The surface we are looking at belongs to a GNAT family N-acetyltransferase. It includes a hydrophobic patch, a neighboring glycine-rich loop with backbone available for hydrogen bonds, and a stretch of prolines and aromatic rings. A 78-residue, three-helix minibinder covers it.

Here is the target: MEWIFKSFDELTNEELYAVLKLRFEVFVIEQECLEIDPDDKDQKCMHLILEDDGKIIGCARILPPNLSYDEPSIGRIVLDKTYRGKGLGREIVQKCIDFIHNIMKIQKIRISGQAYLLDFYKSFGFVVTKGPYFEDKIPHYQMLLS

And here is the starting binder: QDDEDDELFDFFTSDGLAAASPEDRAEFFELQQSNYEEFLRMLKEGGPSDEEAYQEVVAEWLKRASPRFRAFMRRVEQ

Predicted complex (target, then binder):
Amino acid sequence: MEWIFKSFDELTNEELYAVLKLRFEVFVIEQECLEIDPDDKDQKCMHLILEDDGKIIGCARILPPNLSYDEPSIGRIVLDKTYRGKGLGREIVQKCIDFIHNIMKIQKIRISGQAYLLDFYKSFGFVVTKGPYFEDKIPHYQMLLS
Amino acid sequence: QDDEDDELFDFFTSDGLAAASPEDRAEFFELQQSNYEEFLRMLKEGGPSDEEAYQEVVAEWLKRASPRFRAFMRRVEQ
């Protein structure tokens, strides 16, 4: 497996298409969210891509400071369903945290996470700072890693 | 412990529900609706007067809601 960080401008057309397709399948279908998933923030983000045998099977985005929050953030985390149960979701989050800490040299990370995943995020050291607030009847917490 | 948290995370961040039957997808959304309505009822009945009391209602609700999603996920994964 290969872990790749690219800015938006470094993504090939094929990479961007695959990322958006994965996100569409998860966010639109699972959550029945009527909002457009591409939100004009992707152009300013670093993108984490997980490849297996040349196929993109996972992704996430790292938002810089002052885009959604004063702190950098992580979002749009998706994984191919045939790769579930291998701890890859945890590795995606850890790789994003490591990038923010070691490459961007920023300690604090702010996220909005589903309340059902609270224990998962707490295991990294995230703590609740706000919420819950409901998006399409799905409860979310704002959380901070310091 | 972390294995079940990891499985729940992978389920919600993958396209697994997209491949589920229409019946299983309908059940998922009914479960979300039911959990939301329970939360609203607990807020009304608890009448929290401050942030600490509010977070206690949230914690109690989440103790019930999370196992319900975990049980659903295990069944759909079969």

All structures and effects on binding are computed estimates, untested by experiment. Residues are the binder's unless I assign them to the target. Each mutant is built on and compared with the baseline, the best design so far.

We begin in helix 3 with V58->A, which is predicted to be damaging. Valine rests against target P132 and Y141, and the mutant cannot be placed reliably. In this background, the smaller side chain may supply too little packing.

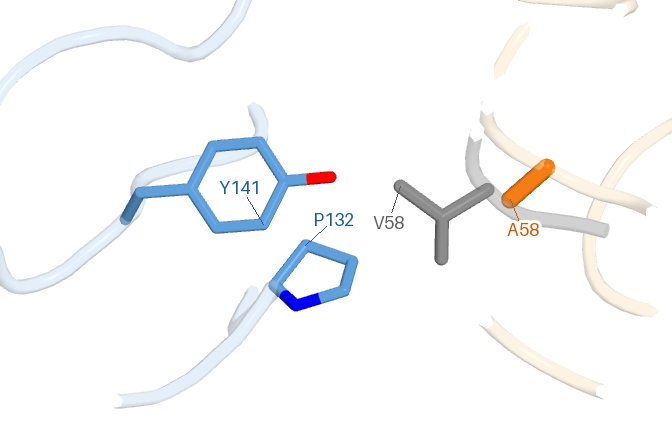
V58->A is overlaid on the earlier pose near target P132 and Y141, with the old side chain gray, the new orange and target residues blue. Each close-up shows one of several predicted models, with close polar atoms joined by dashes; a bond that most other predictions lack is treated as absent in the text.

With F9->N, F28->L and F69->M, predicted affinity falls sharply. In helix 1, F9 nestles among target I77, G89, V93, L117, F120 and Y121. F69 meets target Y116, while F28 has no lasting partner. The new contacts are uncertain, but polar asparagine seems a poor match for that greasy patch.

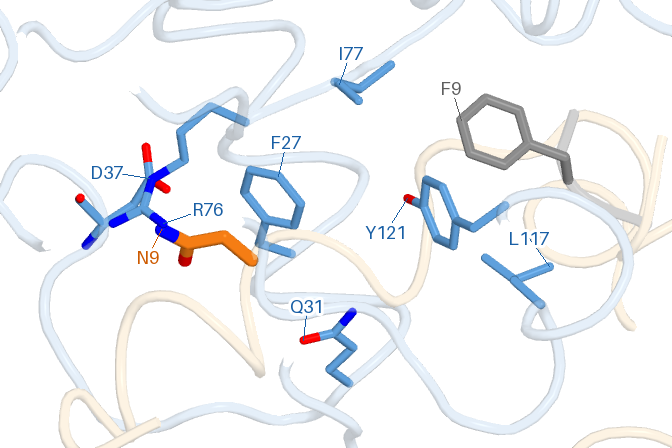
F9->N is overlaid on the earlier pose, with target I77, L117 and Y121.

D5->S and F11->M, both in helix 1, are predicted to destabilize the complex. D5 lies against target F120, close to the like charge of target D119, and F11 only grazes the target. Removing that charge might seem helpful, and with no dependable pose, the loss goes unexplained.

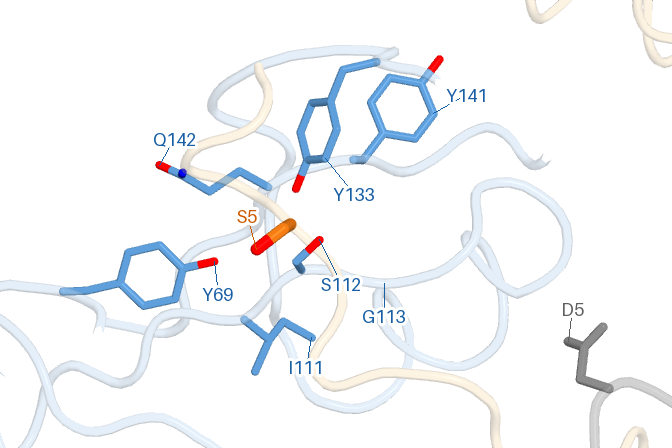
D5->S is overlaid on the earlier pose, with target Y69, Y133 and Y141.

Now take D2->R and T13->H, a pair predicted to be advantageous. Histidine keeps threonine's packing against target I77 and its backbone pairing with target L79, and adds a hydrogen bond to the target's I77 backbone. R2 rests against target R90 despite their like charges, where aspartate hardly reached. Either gain could matter, and both mutations enter the baseline.

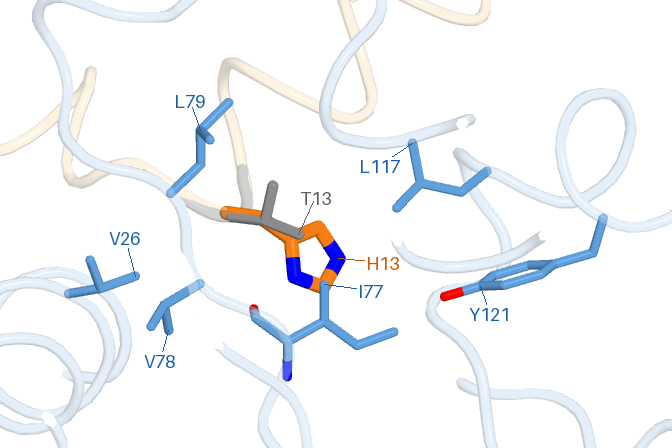
T13->H appears with target I77, V78 and L79.

Combining F12->L, Q32->L and V58->A is predicted to be very damaging. F12 lies against target Q114 and L117, Q32 skims target K137 and I138, and V58 meets target P132 and Y141. No clear pose emerges; trimming side chains at separate patches may cost too much packing.

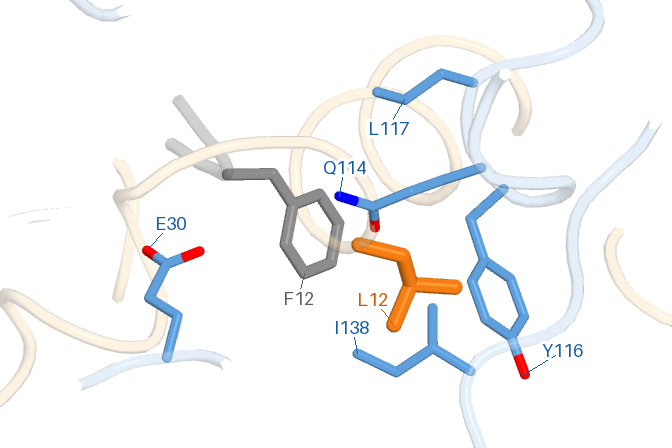
F12->L is overlaid on the earlier pose, with target Q114, Y116 and L117.

Predicted affinity drops steeply with S14->W, L17->R and V58->W. S14 hydrogen-bonds to target R84 and touches target L79, while L17, in the following loop, meets target E30. The mutant's placement is unresolved, but tryptophans may crowd sites that held small residues.

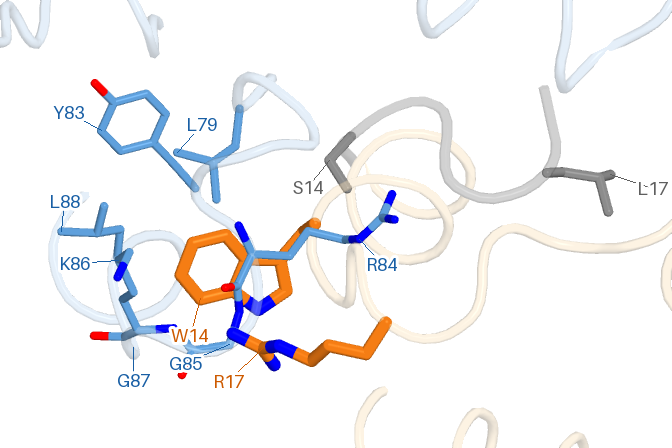
S14->W and L17->R are overlaid on the earlier pose, with target L79 and R84.

In helix 2, Y36->K is predicted to be tolerated, with little change. Lysine leans on target F134 as tyrosine does, so its carbon chain may substitute for the ring. Elsewhere, F29 gains contact with target Q31, and Q33 loses its hydrogen bond to target K137. The baseline keeps tyrosine.

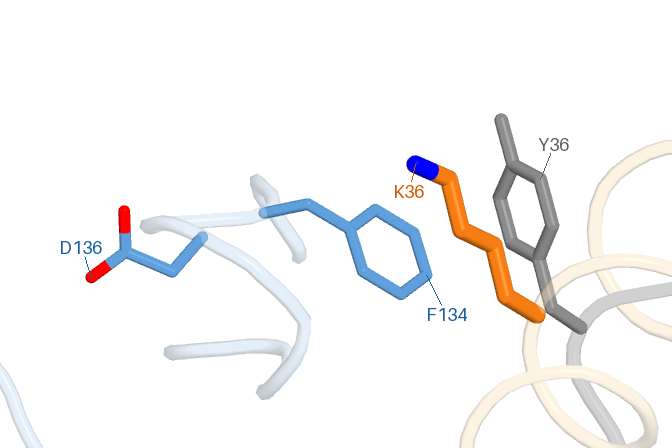
Y36->K appears with target F134 and D136.

Together, D5->R, L17->S and Y36->F are predicted to be damaging. Position 5 trades one like-charged neighbor, target D119, for another, target R90, and R2 loses its contact there. Serine gives up most of leucine's contact with target E30. These costs may outweigh the packing of F36 against target F134 and K137.

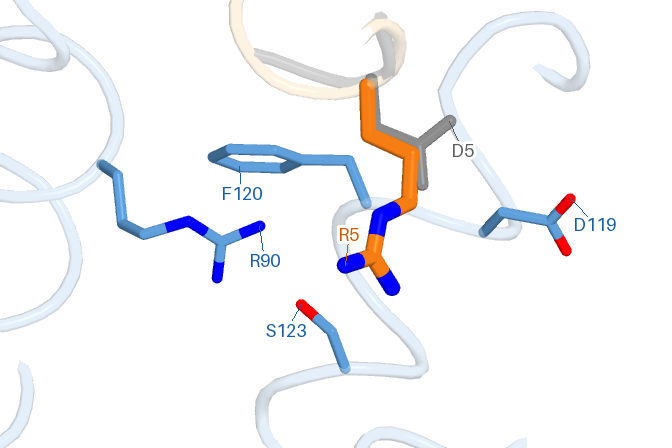
D5->R appears with target R90, D119 and F120.

What about D10->K, F29->Y and A65->L? Predicted affinity falls a long way. D10 hydrogen-bonds to the backbone of target G85 and G89, F29 touches target E32, and A65 brushes target Y116. We lack a trustworthy new pose, but lysine cannot accept hydrogen bonds from backbone amides as aspartate can, which may contribute.

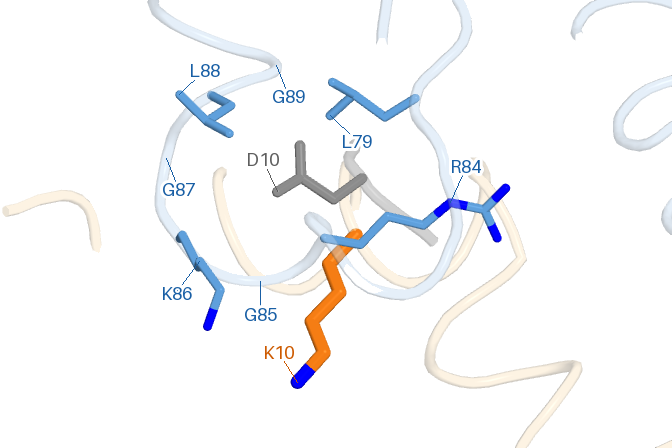
D10->K appears with the target segment from R84 to G89.

On its own, V58->R is predicted to destabilize the complex greatly. Arginine's contacts cannot be assigned, but a long, charged side chain probably fits badly where valine sits against target P132 and Y141.

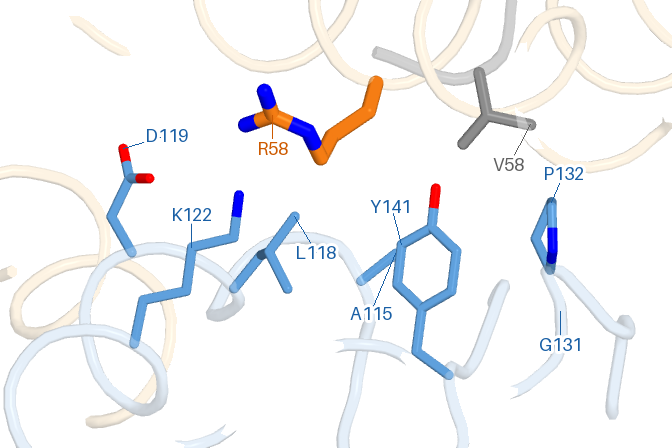
V58->R is overlaid on the earlier pose, with target P132 and Y141.

D15->Q, A18->L and R25->V bring a large fall in predicted affinity. In the loop, D15 touches target V26 and K81, while A18 has no regular partner. R25, in helix 2, just reaches target I29. The pose becomes uncertain, and these modest contacts do not explain why.

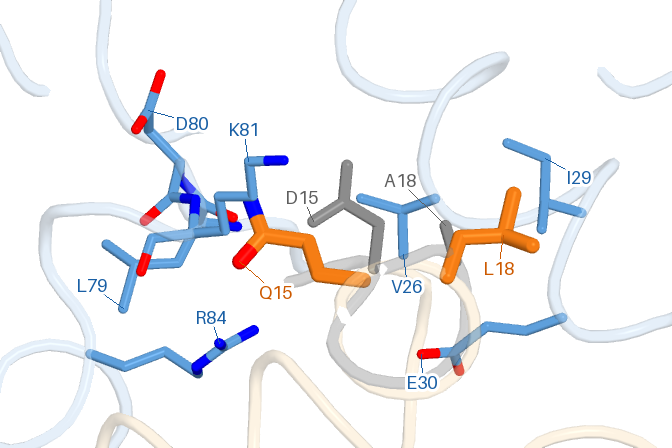
D15->Q and A18->L are overlaid on the earlier pose, with target V26, E30 and K81.

The single mutation Q32->D is predicted to be severely damaging. This helix 2 glutamine only brushes target K137 and I138, and the mutant has no settled placement. The contacts leave the loss unexplained, though evidently a nearby lysine does not guarantee that an acid helps.

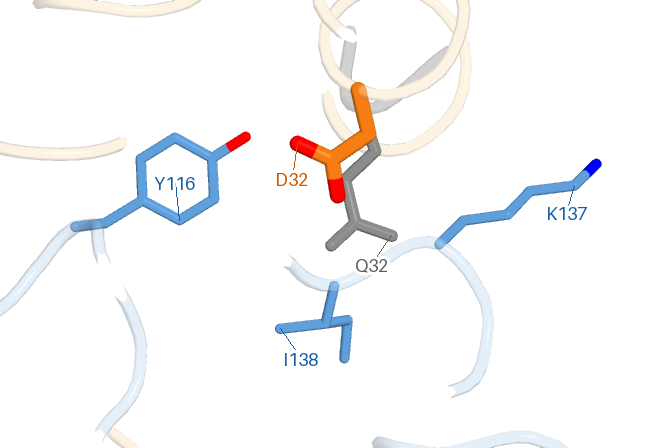
Q32->D is overlaid on the earlier pose, with target Y116, K137 and I138.

With L17->V, R25->N and Y36->L, the complex is predicted to be much less stable. These mutations shorten the side chains facing target E30, I29 and F134, respectively. Lost reach is a possible cause, but the model is too uncertain to show it.

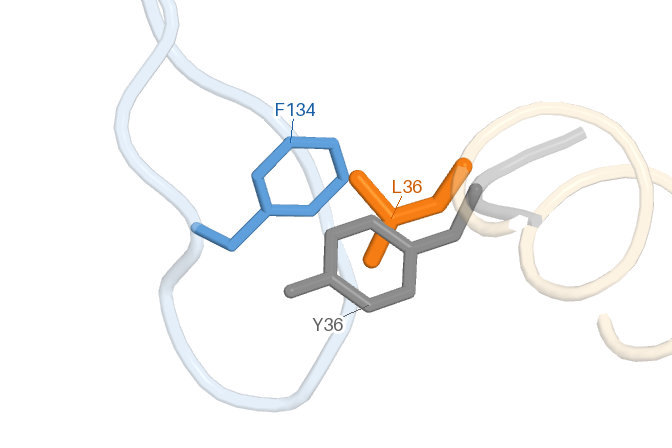
Y36->L is overlaid on the earlier pose, with target F134.

Next come F12->L, G16->T and A65->S, and predicted affinity plunges. The ring against target Q114 and L117 is removed, whereas G16 and A65 had only glancing contacts. The new arrangement is unclear. Both mutants carrying L12 fare badly, although neither isolates it.

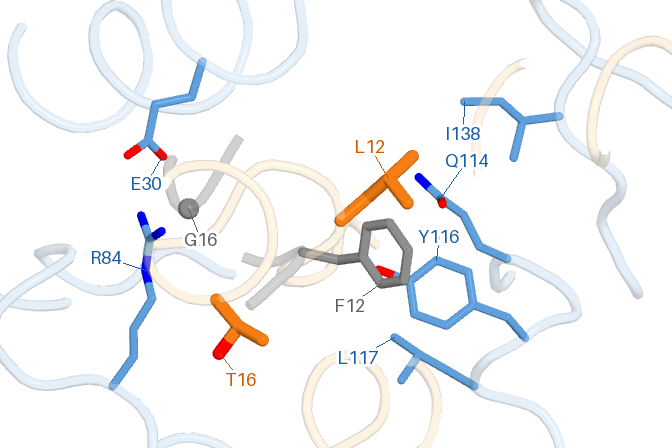
F12->L and G16->T appear with target E30, R84, Q114 and L117.

D15->L, V58->M and E77->Q are predicted to be highly damaging. Glutamine cannot keep the salt bridge from E77 to target R84, methionine needs more room by target P132, and leucine brings a greasy group toward target K81. Without a reliable pose, any of these could be responsible.

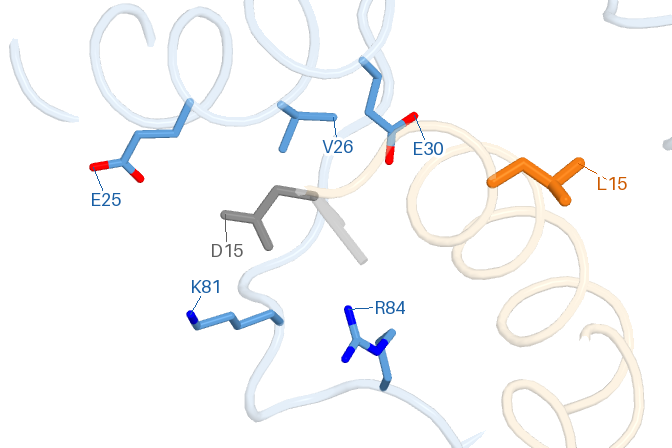
D15->L is overlaid on the earlier pose, with target V26, K81 and R84.

For F11->L, F29->E and R70->Q, the prediction is strong destabilization. F11 and R70 hardly engage the target, but F29 lies against target E32. A glutamate there could be repelled, though its actual placement is undetermined.

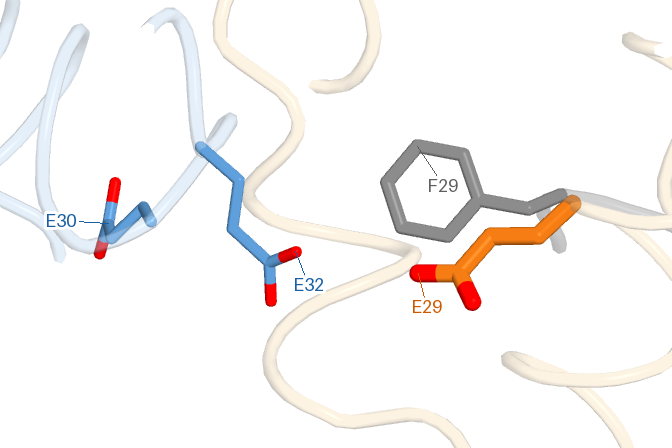
F29->E appears with target E30 and E32.

Back in helix 1, L8->R with F9->I lowers predicted affinity drastically. L8 covers target L117, and F9 fills the adjoining hydrophobic patch. No convincing pose remains. Charge probably suits this surface poorly, and isoleucine, though nonpolar, may not replace a broad ring.

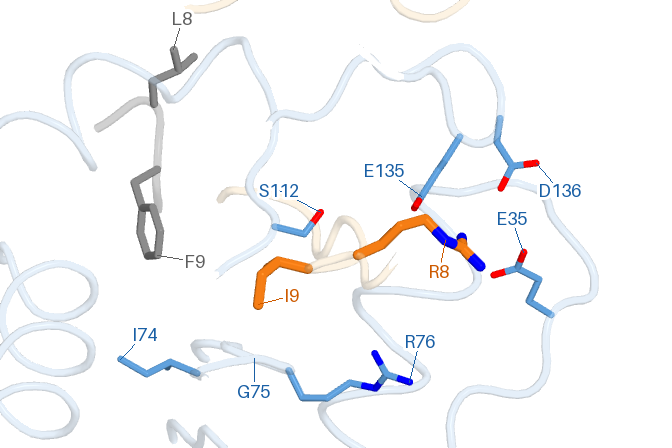
F9->I and L8->R are overlaid on the earlier pose, with target I74, R76 and E135.

Now consider D15->G, Y36->K and V58->A, which are predicted to stabilize the complex greatly. Where aspartate pressed on target V26 and K81, G15 only skims target V26 and R84. K36 keeps the contact with target F134. A58 exchanges valine's packing for a backbone hydrogen bond to target Y141. Elsewhere, F28 reaches target I138, F29 shifts from target E32 to target K137, and Q32 hydrogen-bonds to target Y116, while F12 leaves target L117.

Remember that K36 alone changes little, and A58 alone is predicted to harm the starting design. Perhaps a more flexible loop and a smaller residue 58 let the helices settle differently, but glycine is never tested alone. All three mutations join the baseline.

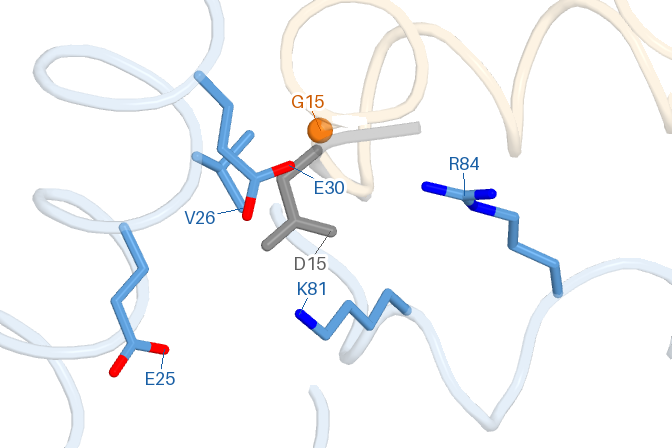
D15->G appears with target V26, K81 and R84.

With G46->N in helix 2, predicted affinity rises, and the mutation is kept. Neither residue has a persistent target contact, so the effect is presumably indirect. F12 gains packing against target Y116 and L117, and F29 against target Q31. Meanwhile F28 leaves target I138, and hydrogen bonds from Q32 to target Y116 and from the S14 backbone to target R84 disappear.

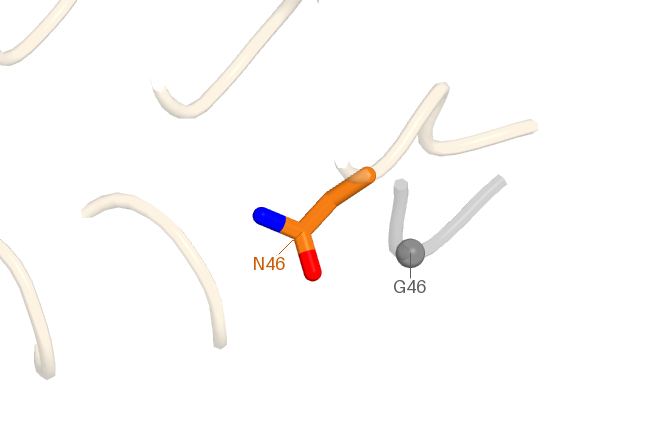
G46->N appears with no target residue close enough to draw.

That gives us the best design overall, predicted to bind far better than the start. It carries D2->R, T13->H, D15->G, Y36->K, G46->N and V58->A.

Here is its sequence: QRDEDDELFDFFHSGGLAAASPEDRAEFFELQQSNKEEFLRMLKENGPSDEEAYQEVAAEWLKRASPRFRAFMRRVEQ

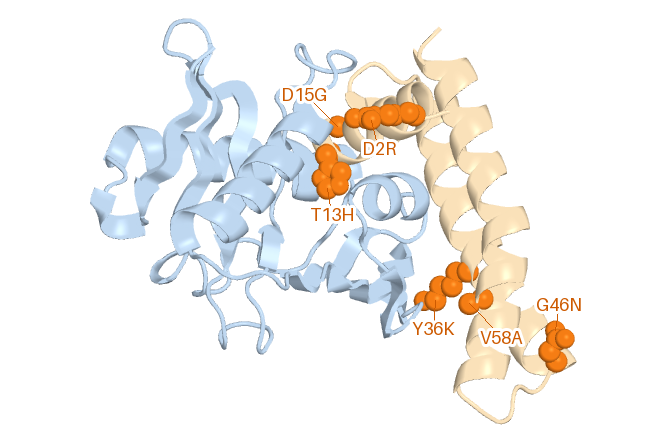
The final complex shows the target in pale blue and the binder in pale orange, with side chains that differ from the start as orange spheres.

So what does this target want? On helix 1, the predictions favor phenylalanine at 9 in the hydrophobic patch and at 12 beside target Y116 and L117. Around those rings, D10 and H13 hydrogen-bond to target backbone, and D6 pairs with target R90.

On the other helices, the favored model sets the nonpolar surfaces of F39, Y54 and W61 against the target's P132, F134 and P139 patch, and L62 and F69 against target Y116. R25 and E77 form salt bridges with target E32 and R84, respectively. These roles come from modeled contacts rather than individual tests. Position 36 accepts tyrosine or lysine against target F134, and alanine at 58 is favored in company with G15 and K36.

The predictions argue against arginine at 58 and aspartate at 32. Less directly, through combined mutations, they discourage other bulky residues at 58, losing the rings at 9 and 12, reversing the charge at 10, and placing an acid at 29 beside target E32.